Side-chain swaps in a minibinder against a Limnobacter GTP-binding protein

The target is a GTP-binding protein from Limnobacter.

Target sequence: MATRLILIHHTNMILRAAHLKQCLEQQLHQSQKITVFASGEVFSIVEPDLQAQLLKDEQHYRGLGVHWLRMAPGCACCSSRLVIQTHLGRTLRLNPPDVLILEVDSGGHVDTLMQWLSTDQWQHWFSSIEVFTPKQA

Starting binder sequence: SPMTPEEQAEDNRRAAVIYDLILEVYKKHRELFSPAEIREAADIIDSGPNADQLERMLEAMREHVARKLQ

Modelled complex:
């Protein structure tokens, strides 16, 4: 069974965290195996209460069984491409989830990421590849 | 000839170990790789390599680091 890949993209990391949370809440009702490739940008937050709250949210989802992988900060199209590709190759071969949620760093280029993920040798791992569209309040 | 499901599963298990080693080498020595070298490595991963191909990539990365540290 192929994995559903969902990309979370927003240049504002607080809004991105809220979008990630919304996505997770939707998927927790529909899927048993969820893996999040999370951005390391949380450690760049200078406000300690805000950083602590985001990490607490992460701990909450880990407690619900979400597998959480923290990726090094960087542009998905540049220095982090190798890291993303390597983590994908490892995860998809060894322990593929039902849903893989990839948080794109604020400097990341989602169109470039979609381009190489849509090649035949990556696309065959996924039943779908989509960019998450948050629901408006 | 195509692999059996058991051979593919073993290749996947072996590949996972090699992916971890590649990540370790890169993270520890990332300053020793140029943007062009990083793109070459990413292109190898893009090709859908089997475990033997990943092992050759890891060996090349280790040799590269060894030369830079001499």
């Amino acid at each position: 069974m192929a994995t559903r890949l969902i990309l979370i993209h927003h240049t504002n990391m607080i809004l991105r965290a809220a979008h990630l949370k919304q996505c997770l809440e939707q998927q927790l009702h529909q899927s048993q195996k969820i893996t999040v490739f999370a951005s390391g940008e949380v450690f760049s937050i200078v406000e300690p209460d805000l950083q602590a709250q985001l990490l607490k949210d992460e701990q909450h989802y880990r407690g619900l069984g979400v597998h959480w992988l923290r990726m090094a900060p960087g542009c998905a199209c540049c220095s982090s491409r190798l890291v993303i590709q390597t983590h994908l190759g490892r995860t998809l071969r060894l322990n593929p989830p039902d849903v893989l949620i990839l948080e794109v760093d604020s400097g990341g280029h989602v169109d470039t990421l979609m381009q190489w993920l849509s090649t035949d040798q990556w696309q065959h791992w996924f039943s779908s590849i989509e960019v998450f569209t948050p629901k408006q309040a | 000839s195509p692999m059996t499901p058991e051979e593919q599963a073993e290749d996947n298990r072996r590949a996972a170990v090699i992916y971890d080693l590649i990540l370790e080498v890169y993270k520890k020595h990332r300053e020793l790789f140029s943007p062009a070298e990083i793109r070459e490595a990413a292109d190898i991963i893009d090709s859908g390599p089997n475990a033997d191909q990943l092992e050759r990539m890891l060996e090349a990365m280790r040799e590269h680091v060894a030369r830079k540290l001499q």

All structures and binding outcomes here are computed predictions, not laboratory measurements.

The first trial puts aspartate in place of the binder's Ala16, which rests against the target's Leu94. Compared with the working design, meaning the best so far and for now the starting sequence, this swap is likely a setback. Asp16 keeps the leucine contact and adds a salt bridge to target Arg90, while binder Asn12 shifts from target Arg93 to Leu94. The bridge may not repay the cost of stripping water from a charge beside leucine.

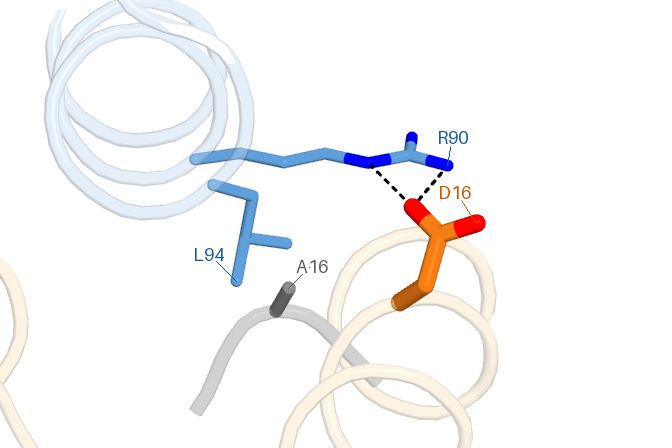
Aspartate (orange) in place of Ala16 (gray), with target Arg90 and Leu94 (blue). In every panel, a dashed line is a polar contact in that particular model; the text counts only contacts that most of the models share.

Trial 2 puts glutamine in place of Arg30, a first-helix residue that grazes target Ala72. The Gln30 variant shows essentially unchanged predicted binding. Glutamine brushes target Cys75 instead, and neither light contact seems to matter much. Arg30 stays.

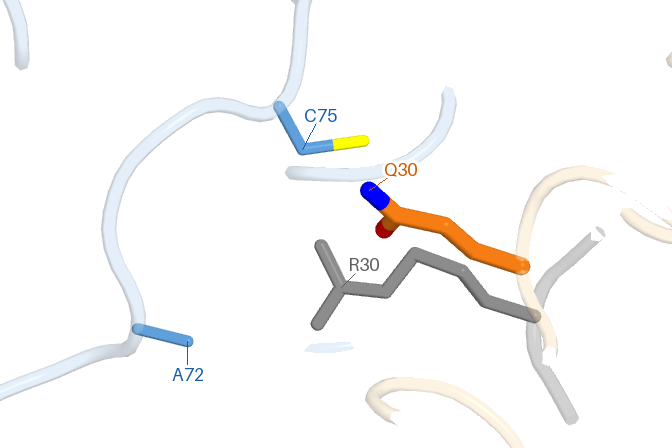
Glutamine in place of Arg30, with target Ala72 and Cys75.

Trial 3 puts aspartate in place of Ile45, which lies in the binder's second helix against target Gln85 and Trp122. The thing to know about this swap is that it is predicted to weaken the interaction greatly. The variant has no reliable bound position, so its contacts are unknown. A short, charged side chain is presumably a poor substitute for hydrocarbon against a tryptophan ring.

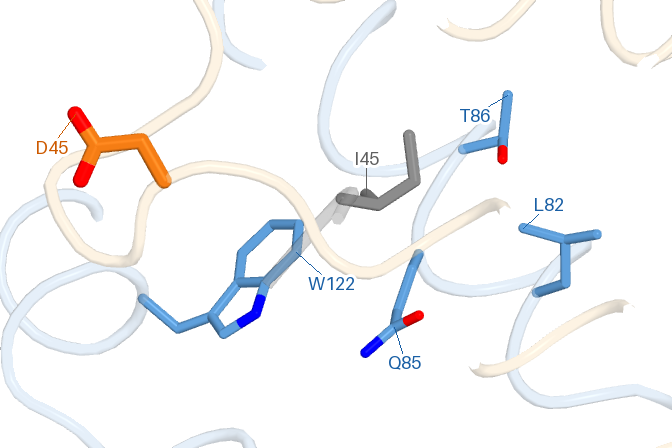
Aspartate in place of Ile45, overlaid on the earlier pose, with target Leu82, Gln85, Thr86 and Trp122.

Trial 4 combines glutamate in place of Asp20, tyrosine in place of Leu23 and lysine in place of Tyr26, all in the binder's first helix. Asp20 pairs with target Arg90, Leu23 nestles among target Val83, Thr86 and His87, and Tyr26 covers target Leu82 and Val83. For these swaps together, the predicted call: far worse. The binder cannot be placed with confidence. Crowding at position 23 or a charge beside nonpolar residues could be responsible, but the swaps cannot be judged separately.

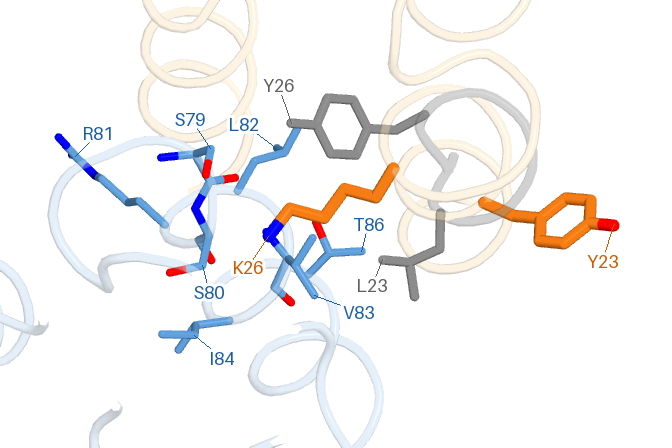
Tyrosine in place of Leu23 and lysine in place of Tyr26, overlaid on the earlier pose, near target Leu82, Val83 and Thr86.

Trial 5 puts valine in place of Leu23, the binder's contact with target Val83, Thr86 and His87. Now, when it comes to this swap, modelled binding gets worse. No dependable bound arrangement emerges. Valine is shorter than leucine and less comfortable in a helix, and either difference might count.

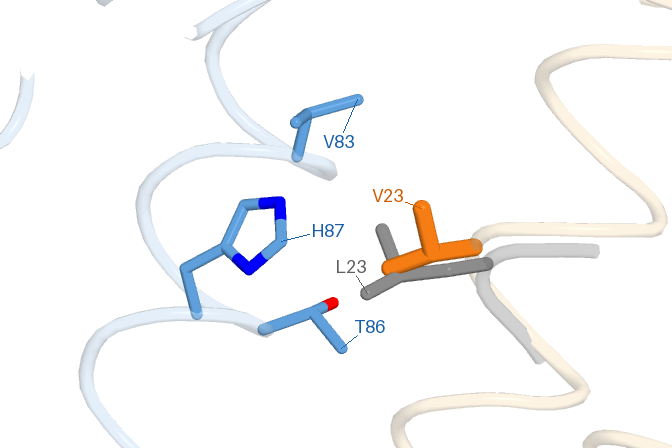
Valine in place of Leu23, with target Val83, Thr86 and His87.

Trial 6 puts leucine in place of Pro49, a binder loop residue whose backbone hydrogen-bonds to target Arg93. Predicted affinity following the swap turns out lower. That bond survives and binder Ala42 gains a backbone hydrogen bond to target Gln85, but binder Ala41 loses touch with target Leu82. Proline's rigidity may help position the neighbouring second helix.

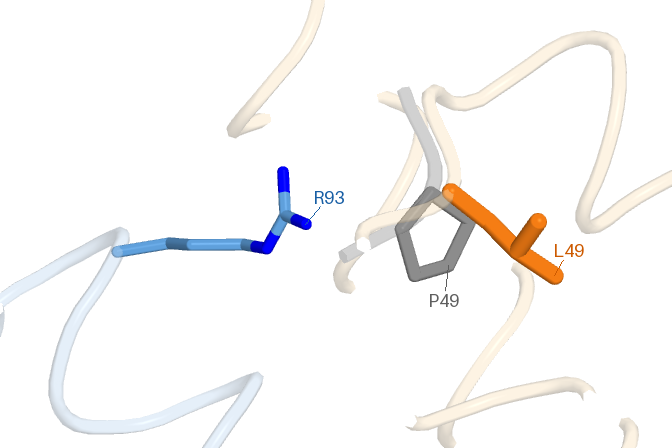
Leucine in place of Pro49, with target Arg93.

Trial 7 puts histidine in place of Lys27, a first-helix residue with no lasting target contact. The swap is likely an improvement, and His27 enters the working design. The ring lightly touches target Ala72 and Val83. It may extend the packing around that valine, though such faint contacts are only a partial explanation.

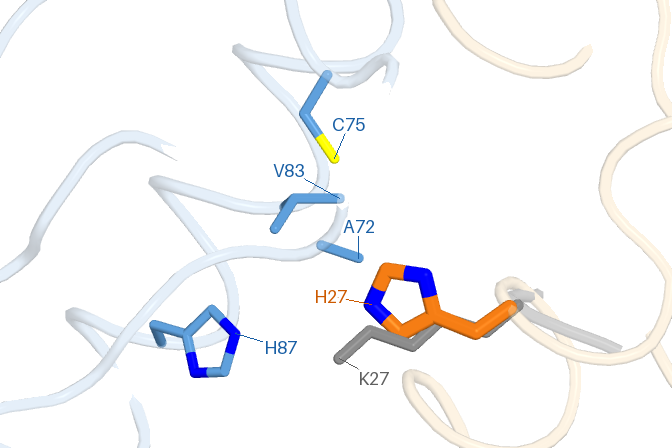
Histidine in place of Lys27, with target Ala72, Cys75, Val83 and His87.

Trial 8 puts valine in place of Ile38, a second-helix residue that now lies against target Cys78, Ser79 and Leu82. The Val38 variant shows better predicted binding and becomes the working design. Valine keeps only the Leu82 contact, so the contacts alone do not explain the gain. Perhaps the smaller side chain lets the helix settle more comfortably.

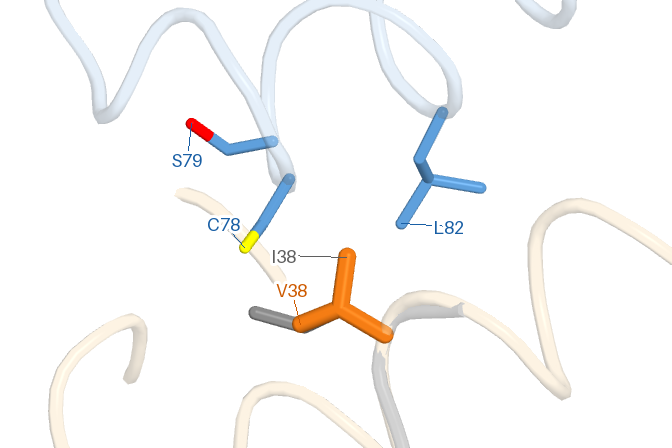
Valine in place of Ile38, with target Cys78, Ser79 and Leu82.

Trial 9 puts glutamate in place of Ala42, one turn along the same helix, where it touches target Arg81 and Leu82. The thing to know about this swap is that it leaves the predicted interaction about as it was. Glu42 keeps those contacts and adds packing and a backbone hydrogen bond with target Gln85, while binder Asp43 loses its salt bridge to target Arg81. Gain and loss may cancel, and the swap is not adopted here.

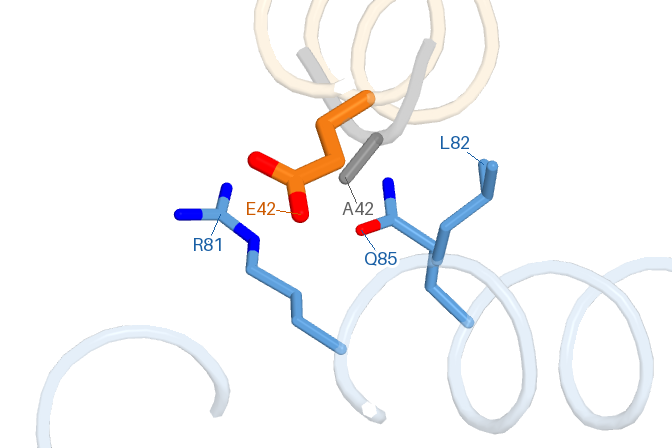
Glutamate in place of Ala42, with target Arg81, Leu82 and Gln85.

Trial 10 combines glutamate in place of Ala42 with glutamine in place of Glu37 in the second helix and asparagine in place of His64 in the third. Of the old binder residues, only Ala42 steadily touches the target, at Arg81 and Leu82. For this combination, the predicted call: better. All three swaps join the working design. Glu42 makes the same trade as before, Gln37 and Asn64 find no steady partner, and binder Asn12 gains a hydrogen bond to target Arg93. Since Glu42 alone makes little difference, its companions appear to matter. Possibly removing the negative charge at 37 makes room for one at 42.

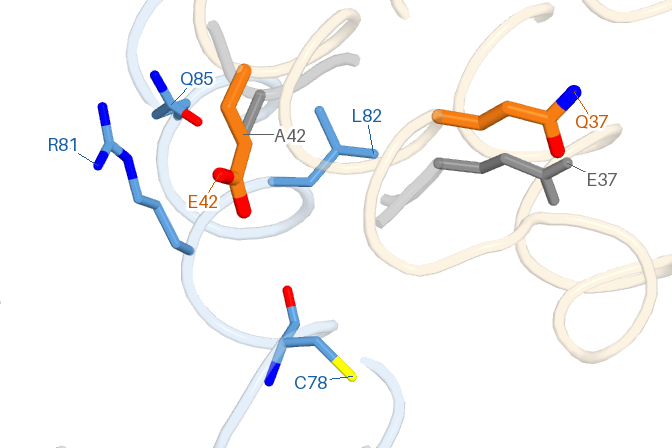
Glutamate in place of Ala42 and glutamine in place of Glu37, with target Cys78, Arg81, Leu82 and Gln85.

Trial 11 puts asparagine in place of Glu42, which lies along target Arg81, Leu82 and Gln85. When it comes to this swap, predicted binding gets much worse. Asn42 still touches the first two and hydrogen-bonds to the backbone of target Leu82, but the Gln85 contacts vanish, and binder Val38 parts from that leucine. Because both alanine and glutamate serve here, lost charge or length is an unlikely cause. Asparagine's poor fit to helices, or its new bond, may shift the packing.

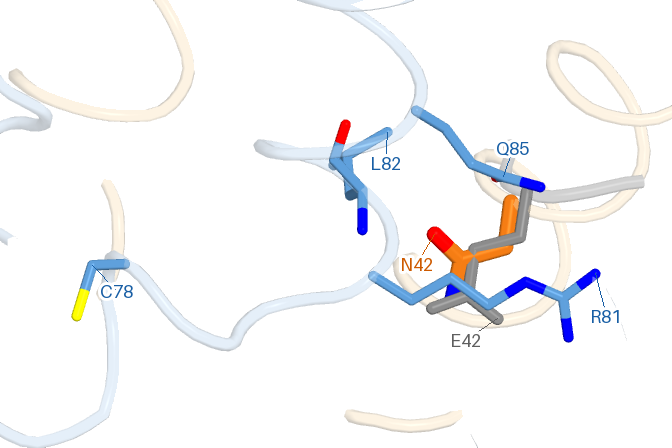
Asparagine in place of Glu42, with target Cys78, Arg81, Leu82 and Gln85.

Trial 12 puts lysine in place of Leu23, the binder residue seated among target Val83, Thr86 and His87. Computed affinity following the swap turns out far lower. Lysine retains only the His87 contact and brings its positive charge near target Arg90, while binder Tyr19 loses a hydrogen bond to target Arg93. Repulsion probably compounds the loss of nonpolar packing.

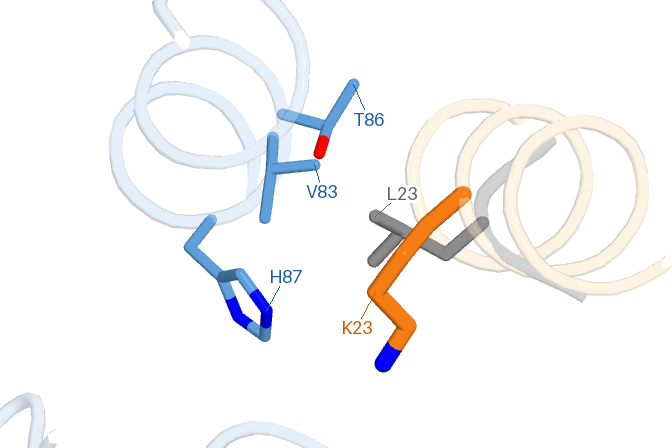
Lysine in place of Leu23, with target Val83, Thr86 and His87.

Trial 13 puts alanine in place of Asn50, a binder loop residue that just reaches target Arg93. The swap is likely a wash. Alanine makes no persistent contact, which suggests the original touch contributes little. Asn50 stays.

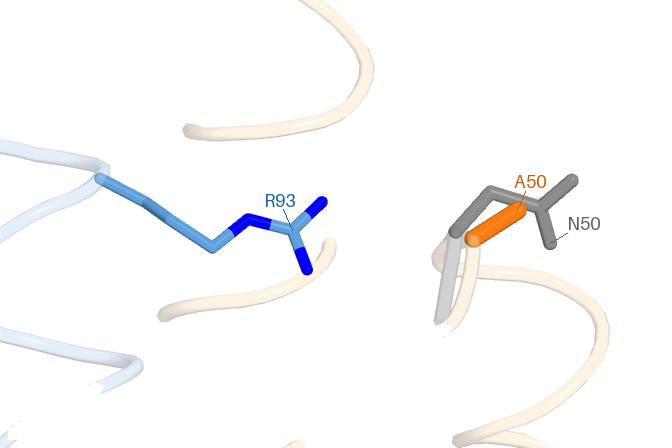
Alanine in place of Asn50, with target Arg93.

Trial 14 puts aspartate in place of Tyr19, a first-helix residue that spreads over target Thr86, Gly89 and Arg90 and hydrogen-bonds to Arg93. The Asp19 variant shows much poorer predicted binding. Aspartate still touches target Thr86 and Arg90 and forms a salt bridge with Arg93, but leaves Gly89. Meanwhile binder Asp11, Asn12 and Pro49 all lose bonds to target Arg93. The broad ring probably fills the space over the glycine and holds that arginine where its other partners can reach it.

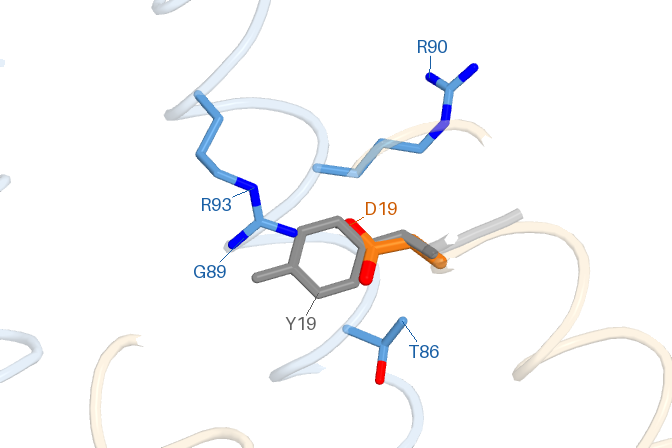
Aspartate in place of Tyr19, with target Thr86, Gly89, Arg90 and Arg93.

Trial 15 combines glutamate in place of Ala16, phenylalanine in place of Leu23 and methionine in place of Leu54. In the binder, Ala16 meets target Leu94, Leu23 meets target Val83, Thr86 and His87, and Leu54 grazes target Arg93 from the third helix. The thing to know about this set is that it sharply weakens the modelled interaction. There is no trustworthy complex to inspect. Charge at 16 and bulk at 23 are both plausible causes, but neither is isolated.

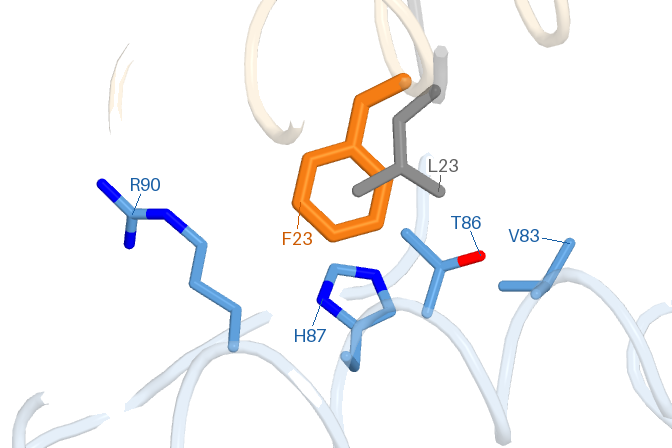
Phenylalanine in place of Leu23, with target Val83, Thr86, His87 and Arg90.

Trial 16 puts histidine back in place of binder Asn64, which has no regular partner on the target. For this reversal, the predicted call: no real difference. Histidine finds no partner either, and Asn64 stays. The gain in trial 10 therefore seems to owe little to position 64, and may come from Gln37, alone or together with Glu42.

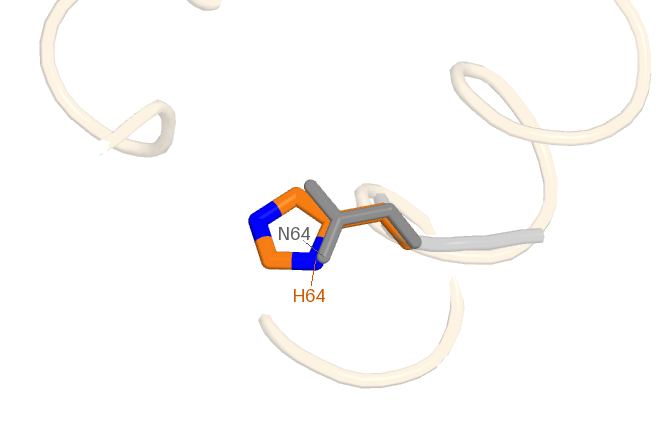
Histidine in place of Asn64, with no target residue near enough to draw.

Trial 17 again puts valine in place of Leu23, which in the updated working design still meets target Val83, Thr86 and His87. Now, when it comes to valine in this setting, predicted binding gets worse, as in trial 5. This time the contacts can be read: Val23 touches target Thr86 and His87 but misses Val83. Leucine's extra reach appears to matter.

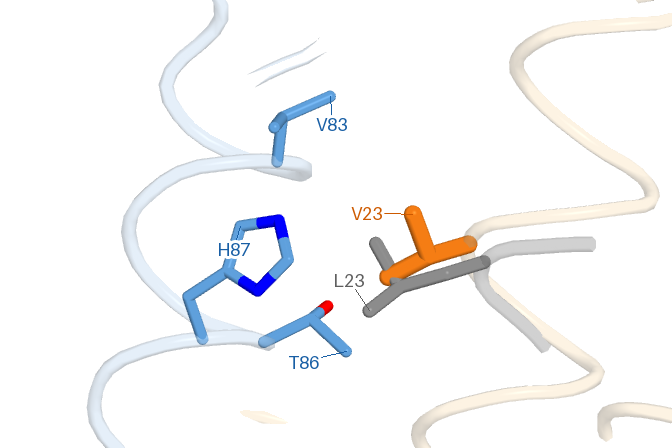
Valine in place of Leu23, with target Val83, Thr86 and His87.

Trial 18 combines lysine in place of Tyr19, phenylalanine in place of Tyr26 and threonine in place of Ile45. Binder Tyr19 engages target Thr86, Gly89, Arg90 and Arg93; Tyr26 covers target Leu82 and Val83; and Ile45 meets target Gln85 and Trp122. Expected affinity following these swaps turns out far lower. The binder's placement is uncertain, and no single swap can be blamed. Lysine may be repelled by the arginines, and threonine offers the tryptophan less nonpolar surface.

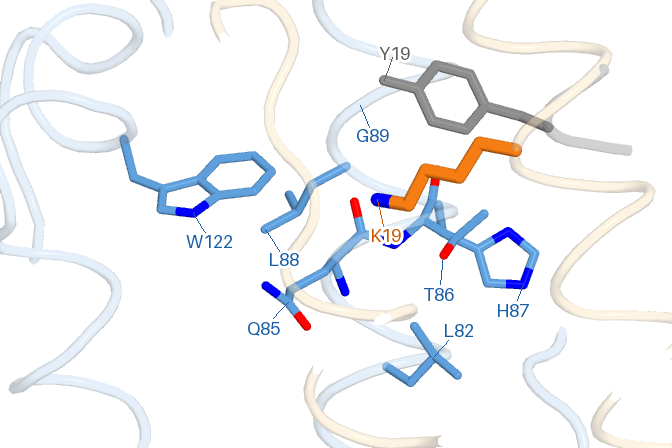
Lysine in place of Tyr19, overlaid on the earlier pose, near target Gln85, Thr86 and Gly89.

Trial 19 combines glutamine in place of Arg13, asparagine in place of Tyr19 and lysine in place of Glu42. Binder Arg13 skims target Leu94; Tyr19 engages target Thr86, Gly89, Arg90 and Arg93; and Glu42 lies along target Arg81, Leu82 and Gln85. The combination is likely a major setback. No convincing bound arrangement is found. Losing the aromatic ring and bringing a positive charge toward target Arg81 could both contribute.

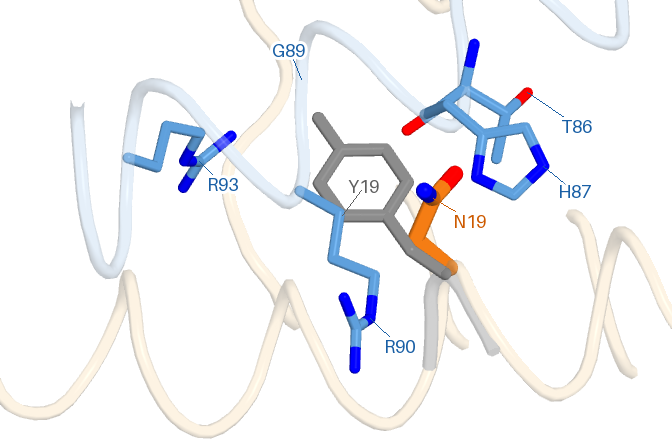
Asparagine in place of Tyr19, overlaid on the earlier pose, near target Thr86, Gly89, Arg90 and Arg93.

The best design overall is the one from trial 10, predicted to bind far better than the start and modelled with a confident interface. It carries histidine in place of Lys27, glutamine in place of Glu37, valine in place of Ile38, glutamate in place of Ala42 and asparagine in place of His64.

Final binder sequence: SPMTPEEQAEDNRRAAVIYDLILEVYHKHRELFSPAQVREAEDIIDSGPNADQLERMLEAMRENVARKLQ

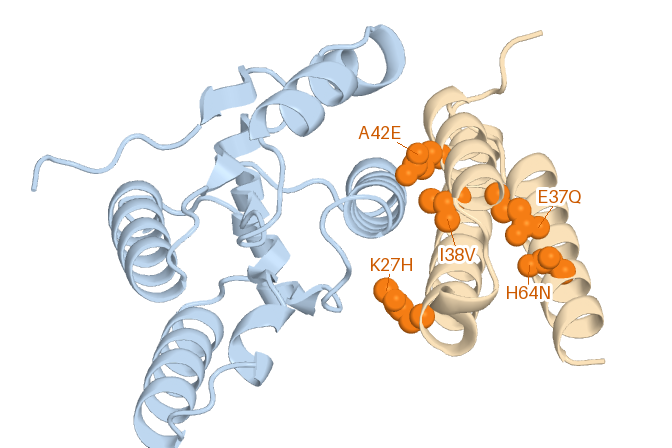
The final complex, with the target pale blue, the binder pale orange and side chains that differ from the start as orange spheres.

Against this target, the predictions favor well-fitted nonpolar packing from the binder's first two helices. They favor tyrosine at 19 over target Thr86, Gly89 and Arg90, leucine at 23 reaching target Val83, and a nonpolar residue such as isoleucine at 45 against target Gln85 and Trp122. Binder Tyr26, His27, Val38 and Ala41 add cover around target Leu82 and Val83, with histidine preferred to lysine at 27 and valine to isoleucine at 38. Alanine suits position 16 beside target Leu94, and helix-friendly alanine or glutamate suits 42.

Around this core, the favored design keeps polar partners: binder Asp11, Asn12, Tyr19 and the Pro49 backbone for target Arg93, binder Asp20 for target Arg90, and binder Asp46 for target Arg81, Gln85 and Trp122. Binder positions 30, 50 and 64 tolerate the swaps tried. The predictions disfavor aspartate at 16, 19 or 45, a shorter or positive side chain at 23, asparagine at 42 and leucine at 49. Although the target's face is rich in arginine, they do not reward trading a fitted packing residue for another salt bridge.